Designing an antibody Fv against a HigA family antitoxin

How can an antibody cover a surface that mixes oily side chains with charges of both signs? That is the problem posed by this site on the HigA family addiction module antitoxin from Faecalibaculum, where helices and loops present tyrosines and leucines among acidic residues and arginines. Burying nonpolar surface is generally favorable, but any polar group stripped of its water needs a new partner.

Target sequence: MESSKTYIAFQPGYYLQEYIEDREISEEELAEKMNVSVQYIKDLINGDAPMTRETSVKLECALGLSSGYWLRLEKGYQKRLKLVREENELEKREKPQ

Starting design: VH: EVQLVESGGGLVQPGGSLRLSCAASGFTSSIKMIHWVRQAPGKGLEWVGWIFLKRGKTDYADSVKGRFTISADTSKNTAYLQMNSLRAEDTAVYYCARIPIFIGYWGQGTLVTVSS VL: DIQMTQSPSSLSASVGDRVTITCRASQDLDFFIAWYQQKPGKAPKLLIYSIDYLSSGVPSRFSGSGSGTDFTLTISSLQPEDFATYYCQQTLTTPFTFGQGTKVEIK

Backbone model:
Amino acid sequence: MESSKTYIAFQPGYYLQEYIEDREISEEELAEKMNVSVQYIKDLINGDAPMTRETSVKLECALGLSSGYWLRLEKGYQKRLKLVREENELEKREKPQ
Amino acid sequence: EVQLVESGGGLVQPGGSLRLSCAASGFTSSIKMIHWVRQAPGKGLEWVGWIFLKRGKTDYADSVKGRFTISADTSKNTAYLQMNSLRAEDTAVYYCARIPIFIGYWGQGTLVTVSS
Amino acid sequence: DIQMTQSPSSLSASVGDRVTITCRASQDLDFFIAWYQQKPGKAPKLLIYSIDYLSSGVPSRFSGSGSGTDFTLTISSLQPEDFATYYCQQTLTTPFTFGQGTKVEIK
Repeated sequence: MESSKTYIAFQPGYYLQEYIEDREISEEELAEKMNVSVQYIKDLINGDAPMTRETSVKLECALGLSSGYWLRLEKGYQKRLKLVREENELEKREKPQ
Repeated sequence: EVQLVESGGGLVQPGGSLRLSCAASGFTSSIKMIHWVRQAPGKGLEWVGWIFLKRGKTDYADSVKGRFTISADTSKNTAYLQMNSLRAEDTAVYYCARIPIFIGYWGQGTLVTVSS
Repeated sequence: DIQMTQSPSSLSASVGDRVTITCRASQDLDFFIAWYQQKPGKAPKLLIYSIDYLSSGVPSRFSGSGSGTDFTLTISSLQPEDFATYYCQQTLTTPFTFGQGTKVEIK
């Protein structure tokens, strides 16, 4: 998650973390179901890995939530992230250090 | 079963203070984000504020900013709304909710009446 | 702040009718809109999130559509239990504002 004065950008991994915690699914268990490394799951959750079409399909297969929803979250995240970063950059110009 | 239960509502004088609680039970995960929403009698829904526990981030509607404070105790799986300098227009049923989380859970609400 | 303008404010319809409620936002919401049903004396219940995904247990007669600033909740065949007030909410940025509500009454 990144934020600025007026914007908040939640990566898809934020929602993924909430979902698996609510379902008592460990990161290790999810990684096994998706045939990926645990580090890849951690990277998704932290926003260090993008939500790709391939990953969204694996999540749908593992969790039952639509791949379209995950991709929609990714698209929204990239739009909001741009707004967050632009606003933060303007604020740095007003408070240089 | 999953429940959010608000408590602490009641009658209070203008200028007074009141603390509401939102206890989560039946959830297998700890609270991460809780919203407070209110509804004045016969009126629509108004978002009051939220807390995002992981970052300690809160935000509030302008109508309550500076007077209301949201906090939480993760060991008790409970969120709180501290309301200070209460006004007649704060009279409402107060709900806690997990929104915009894809699983929308709402409590049943607790009535706060601020009587002049 | 993002303003949410709901229309109509109220409507009357017969059982079996198709009901359409619209919500207009003051800026582009992308996918960040939700719809709620509230019956008298009860907490709101989430119906639809992210434009068109039905919440668990919501009957298939409810559907959502829209894009940009214009969004619609549709009830394809109104049932007696659908008598309620409906709210849209933008979930994009704080304050997460609601529409004014639409009261649906059965004729």

HC and LC mark residues of the antibody's heavy and light chains, and unmarked residues belong to the target. Numbering runs sequentially along each chain. Every structure and every change in binding described here comes from computation, and none has been checked by experiment.

1. What happens when HC p.Lys32Arg, HC p.Arg55Tyr and LC p.Asp52Ser are made together? The combination is expected to enhance affinity and becomes the best design so far. In CDR-H1, HC Lys32 hydrogen bonds to Gln17, whereas the arginine lies against Gln17 and forms salt bridges with Glu18 and Glu21. In CDR-H2, HC Tyr55 rests on Met1, where its predecessor has no stable partner. In CDR-L2, LC Ser52 gives up a salt bridge to Arg72, which pairs with LC Asp30 as the antibody shifts. This design alone cannot tell us which replacement helps.

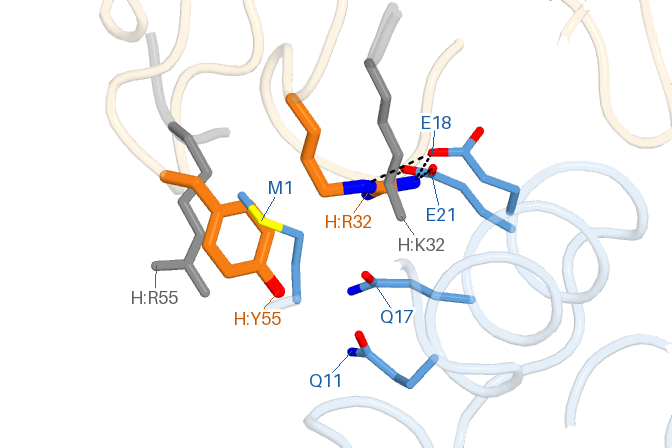
HC p.Lys32Arg and HC p.Arg55Tyr near Met1, Gln17, Glu18 and Glu21, with old side chains gray, new ones orange and target residues blue. Only one of the repeated predictions is pictured each time, with dashes for its possible hydrogen bonds; the text counts only contacts that most of the models share.

2. How does LC p.Thr94Arg fare in CDR-L3? By the model, this design is more likely to bind, so the replacement is carried forward. Threonine makes no lasting contact, while arginine hydrogen bonds to the backbone of Ser4 and Lys5 and lies against Ile8. Its length probably brings hydrogen bond donors within reach of the target's N-terminal loop.

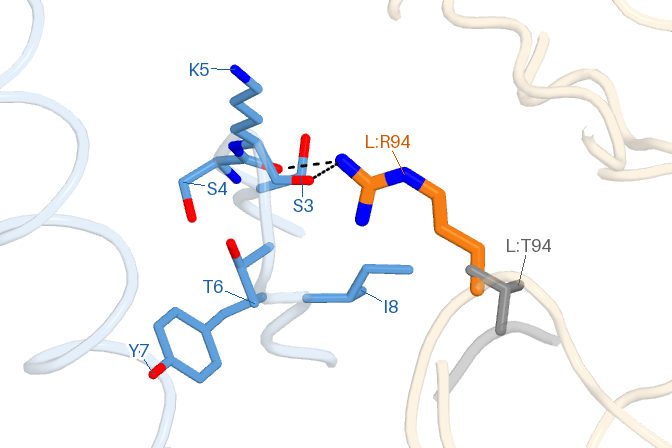
LC p.Thr94Arg beside the target segment from Ser3 to Ile8.

3. What about LC p.Thr91Ser, in the same loop? It is expected to reduce affinity greatly, and threonine stays. Neither side chain steadily touches the target, so the contacts do not explain the result. The lost methyl group may help shape the loop, but that is conjecture.

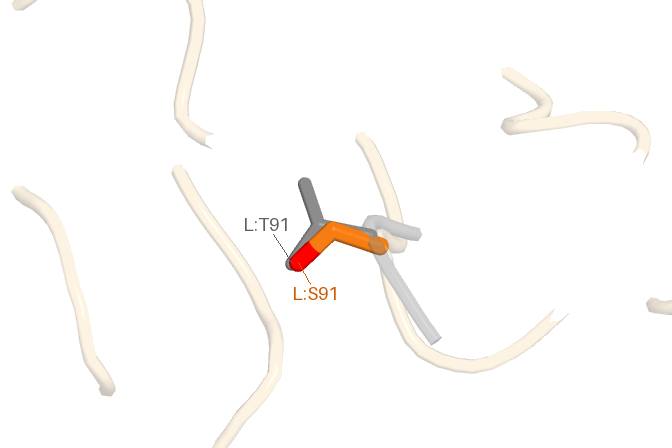
LC p.Thr91Ser, with no target residue close enough to be shown.

4. What does LC p.Tyr53Phe do in CDR-L2? The model makes this design far less likely to bind, and it is set aside. Tyrosine sits against Leu65 and Tyr69, while phenylalanine sits against Tyr69 and Arg72. Nearby, LC Asp30 trades Arg72 for Lys79, LC Phe31 leaves Tyr69, and LC Phe32 leaves Tyr15. Removing the hydroxyl appears to alter how the light chain is seated.

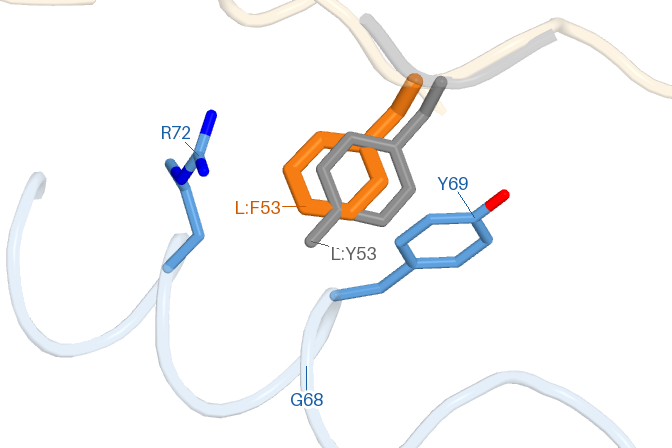
LC p.Tyr53Phe near Gly68, Tyr69 and Arg72, with the earlier antibody overlaid on the new pose.

5. Where does HC p.Tyr105Met, in CDR-H3, leave us? Predicted affinity is essentially unchanged, and the best design so far keeps its tyrosine. Methionine loses the hydrogen bond to Asp22 and finds no other partner. That bond seems to be worth little, perhaps because water can serve the aspartate equally well.

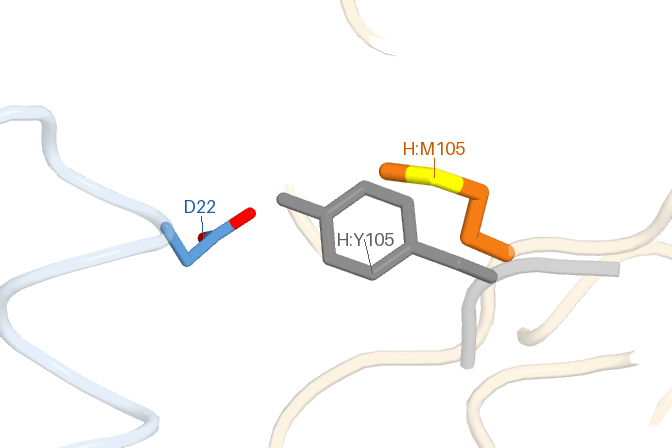
HC p.Tyr105Met beside Asp22.

6. What follows from LC p.Thr93Tyr in CDR-L3? A large reduction in affinity is expected, so the replacement is dropped. Threonine hydrogen bonds to the backbone of Thr6, whereas tyrosine leans on Tyr7. HC Tyr55 also loses its hydrogen bond to the Met1 backbone, and HC Lys57 its bond to Ser3. The bulky ring plausibly disturbs the fit along the N-terminal loop.

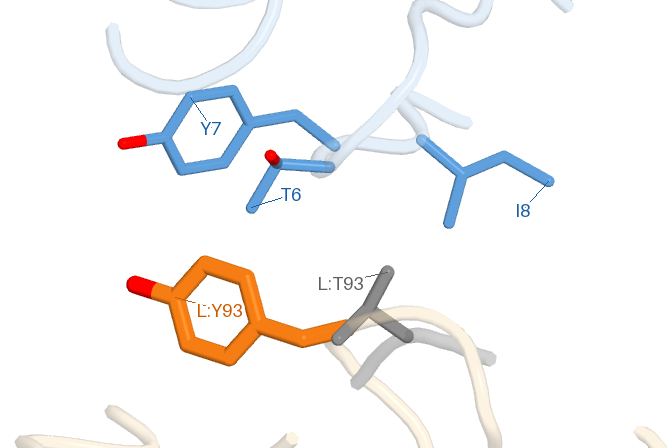
LC p.Thr93Tyr with Thr6, Tyr7 and Ile8.

7. How does the site respond to LC p.Phe31Lys in CDR-L1? Binding becomes much less likely, by the model, and phenylalanine is retained. Its ring lies against Tyr69, Arg72 and Leu73. Lysine keeps only Arg72, placing one positive charge beside another. Lost nonpolar contact and repulsion probably both contribute.

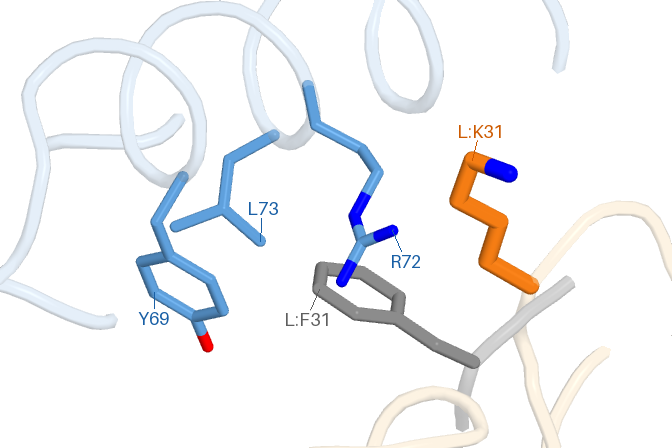
LC p.Phe31Lys with Tyr69, Arg72 and Leu73.

8. What is the effect of HC p.Arg32Asn? The design is about as likely to bind as before, by the model, and arginine remains. Asparagine gives up the contact with Gln17 and the salt bridges to Glu18 and Glu21. Such charge pairs may barely repay the cost of shedding water, which suggests that they are dispensable here.

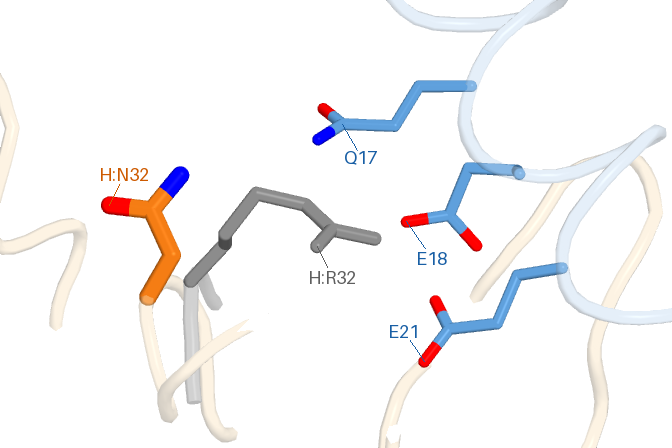
HC p.Arg32Asn near Gln17, Glu18 and Glu21.

9. What if CDR-H3 carries HC p.Phe102Tyr? This is expected to reduce affinity and is not kept. Phenylalanine nestles among Tyr15, Tyr19, Leu65 and Tyr69. Tyrosine retains most of these neighbors but exchanges Tyr15 for Glu18. A largely nonpolar pocket may accommodate the extra hydroxyl poorly.

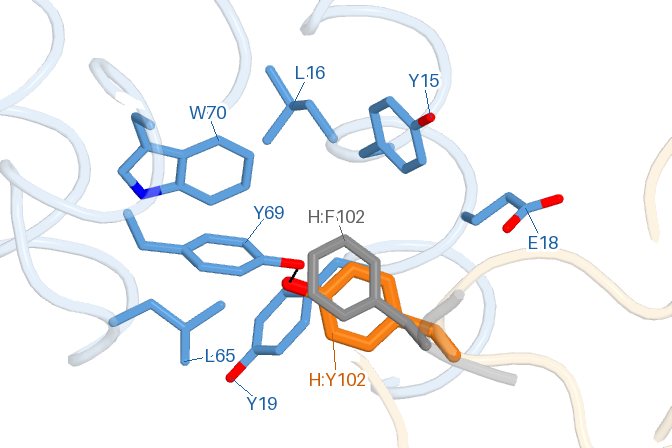
HC p.Phe102Tyr among Tyr15, Glu18, Tyr19, Leu65 and Tyr69.

10. How does LC p.Phe32Thr in CDR-L1 compare with the best design so far? It is far less likely to bind, by the model, and is discarded. The ring reaches Tyr15, Leu73 and Arg80, while threonine holds none of them. It is probably too short to span these residues, which lie on different helices.

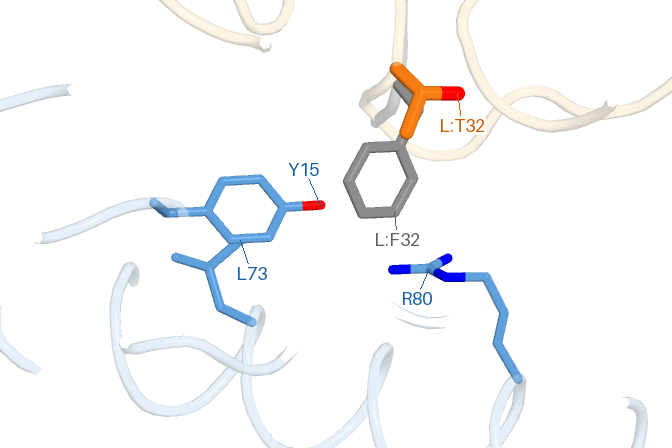
LC p.Phe32Thr with Tyr15, Leu73 and Arg80.

11. What comes of HC p.Pro100Ser in CDR-H3? The replacement is expected to enhance affinity and joins the best design so far. Proline merely rests against Glu18, whereas serine hydrogen bonds to it, and HC Arg32 releases its salt bridge to that glutamate. A small donor seems to suit the carboxylate, although freeing the backbone from proline's ring could also help.

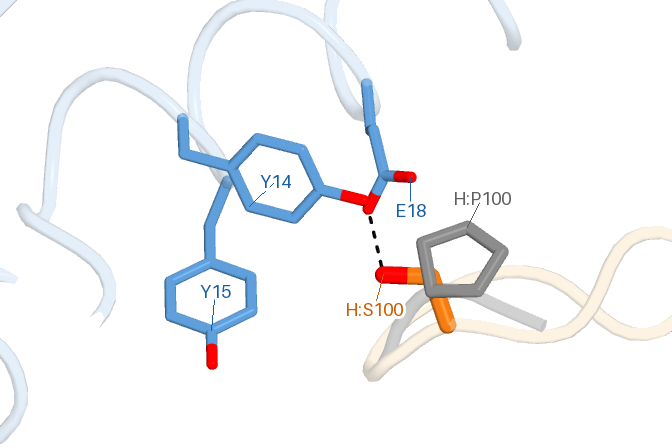
HC p.Pro100Ser near Tyr14, Tyr15 and Glu18.

12. And LC p.Leu92Phe, in CDR-L3? The model finds binding less likely, so leucine stays. Both side chains touch Arg80, and the phenylalanine adds a hydrogen bond to it through its own backbone. However, LC Phe32 loses Leu73. The larger residue may unsettle its neighbor's packing at a cost the new bond cannot cover.

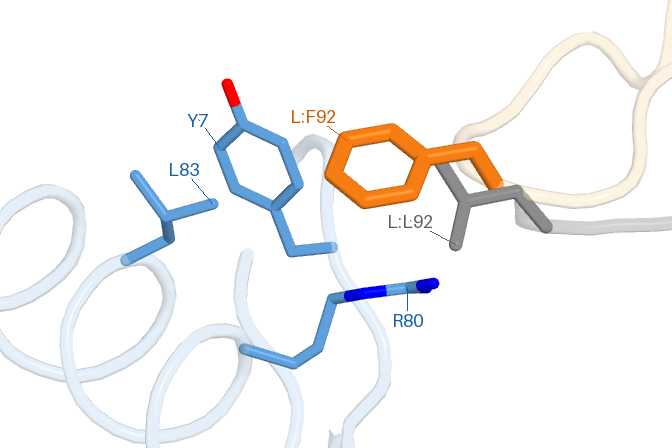
LC p.Leu92Phe with Tyr7, Arg80 and Leu83.

13. What does HC p.Phe102Pro bring? It is expected to reduce affinity sharply and is left behind. In the best design so far, phenylalanine lies against Tyr15 and Tyr19. Proline touches Tyr19 and Leu65 but misses Tyr15, and LC Phe31 slips off Tyr69 and Leu73. Both the smaller surface and the constrained backbone could be responsible.

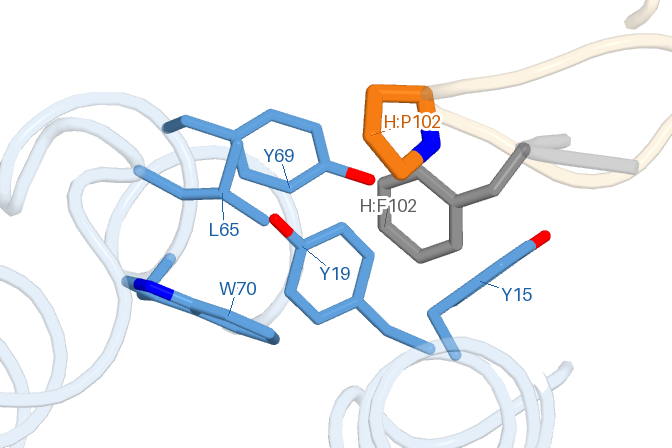
HC p.Phe102Pro among Tyr15, Tyr19, Leu65 and Tyr69.

14. How do HC p.Ser29Asp, LC p.Phe32Asn and LC p.Tyr53Glu act together? By the model, the design is much less likely to bind, and none is adopted. In CDR-H1, HC Ser29 hydrogen bonds to Glu21, while aspartate confronts it with a like charge. LC Asn32 hydrogen bonds to Arg80 but abandons Tyr15 and Leu73. LC Glu53 keeps Tyr69 and pairs with Arg72 but loses Leu65. Repulsion and lost packing are plausible causes, though their shares cannot be separated.

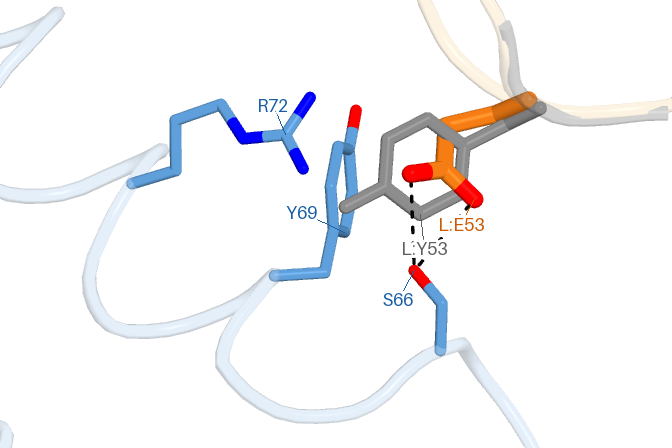
LC p.Tyr53Glu near Ser66, Tyr69 and Arg72, with the earlier antibody overlaid on the new pose.

15. What should we expect from HC p.Phe102Ala? Predicted affinity is greatly reduced, and phenylalanine is kept. Alanine touches Tyr69 but reaches neither Tyr15 nor Tyr19. Since alanine lacks proline's backbone constraint and still fares badly, the missing aromatic ring is the likeliest shared cause. The milder loss with tyrosine fits that reading.

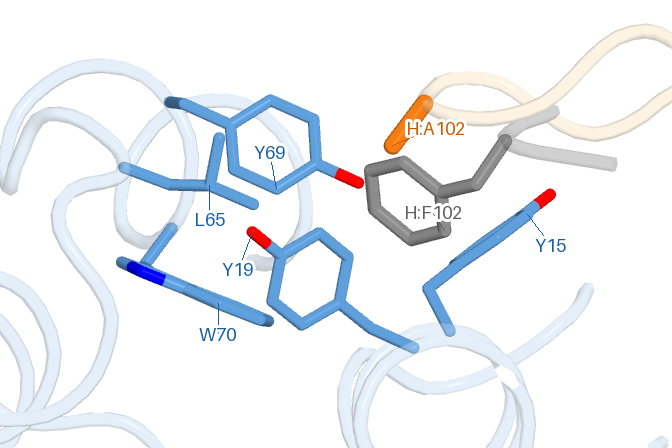
HC p.Phe102Ala among Tyr15, Tyr19, Leu65 and Tyr69.

16. What happens when LC p.Ser52Asp restores the starting residue? This is expected to reduce affinity, so serine remains. Serine has no steady partner, and aspartate regains the salt bridge to Arg72. Yet LC Asp30 then moves from Arg72 to Lys79, LC Phe31 leaves Tyr69, and HC Trp50 leaves Phe10. The aspartates may compete for Arg72, which suggests that LC Ser52 contributes to the gain in the first design.

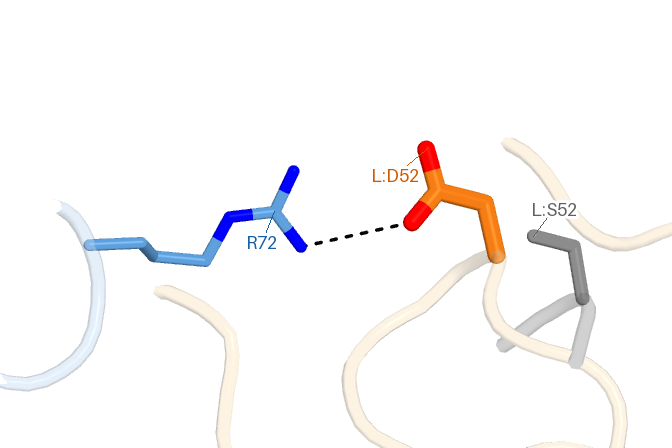
LC p.Ser52Asp beside Arg72.

17. What results from combining LC p.Phe32Leu, LC p.Tyr53Phe and LC p.Phe96Pro? The design is less likely to bind, by the model, and is not carried forward. LC Leu32 keeps Arg80 but loses Tyr15 and Leu73, while LC Phe53 still touches Leu65 and Tyr69. In CDR-L3, LC Pro96 gives up a glancing contact with Ile8. No single replacement can be blamed. The loss is milder than with LC p.Tyr53Phe alone, so the cost of that replacement probably depends on its surroundings.

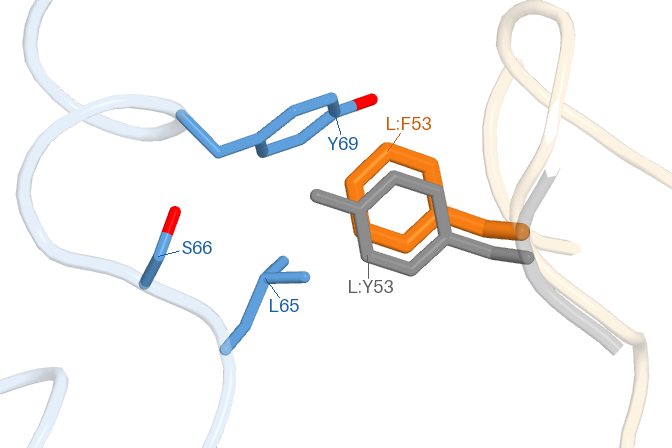
LC p.Tyr53Phe near Leu65, Ser66 and Tyr69.

The best design overall is design 11, which carries HC p.Lys32Arg, HC p.Arg55Tyr, HC p.Pro100Ser, LC p.Asp52Ser and LC p.Thr94Arg. By the model, it is far more likely to bind than the starting design, and its interface is predicted with confidence.

Final design: VH: EVQLVESGGGLVQPGGSLRLSCAASGFTSSIRMIHWVRQAPGKGLEWVGWIFLKYGKTDYADSVKGRFTISADTSKNTAYLQMNSLRAEDTAVYYCARISIFIGYWGQGTLVTVSS VL: DIQMTQSPSSLSASVGDRVTITCRASQDLDFFIAWYQQKPGKAPKLLIYSISYLSSGVPSRFSGSGSGTDFTLTISSLQPEDFATYYCQQTLTRPFTFGQGTKVEIK

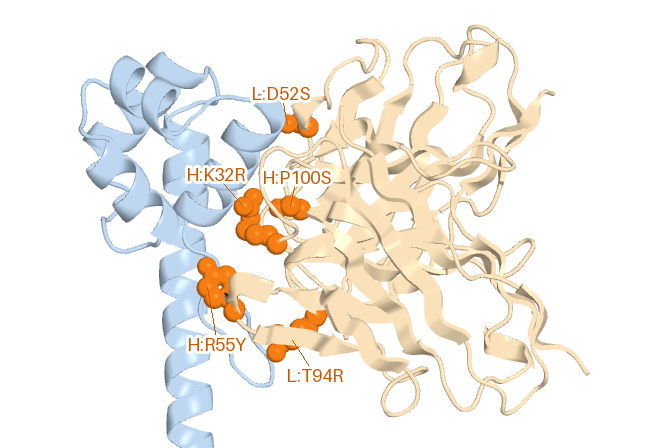
The whole final complex, with the target pale blue, the antibody pale orange and the side chains that differ from the start as orange spheres.

So what does this target want from a binder? The predictions favor aromatic rings against its helices: HC Phe102 on Tyr15 and Tyr19, LC Phe31 on Tyr69, Arg72 and Leu73, LC Phe32 on Tyr15, Leu73 and Arg80, and LC Tyr53 on Leu65 and Tyr69. Around these they favor hydrogen bond donors of suitable length, a short one at HC Ser100 for Glu18 and a long one at LC Arg94 for the N-terminal backbone. They also prefer neutral LC Ser52, which leaves Arg72 to LC Asp30, and they retain LC Thr91, LC Leu92 and LC Thr93. HC Arg32 and HC Tyr105 appear more tolerant of change.

The predictions argue against shrinking the central rings, adding a hydroxyl to HC Phe102, crowding CDR-L3 with new aromatic residues, or placing like charges beside Arg72 and possibly Glu21. They favor a new salt bridge or hydrogen bond only where the surrounding aromatic packing survives.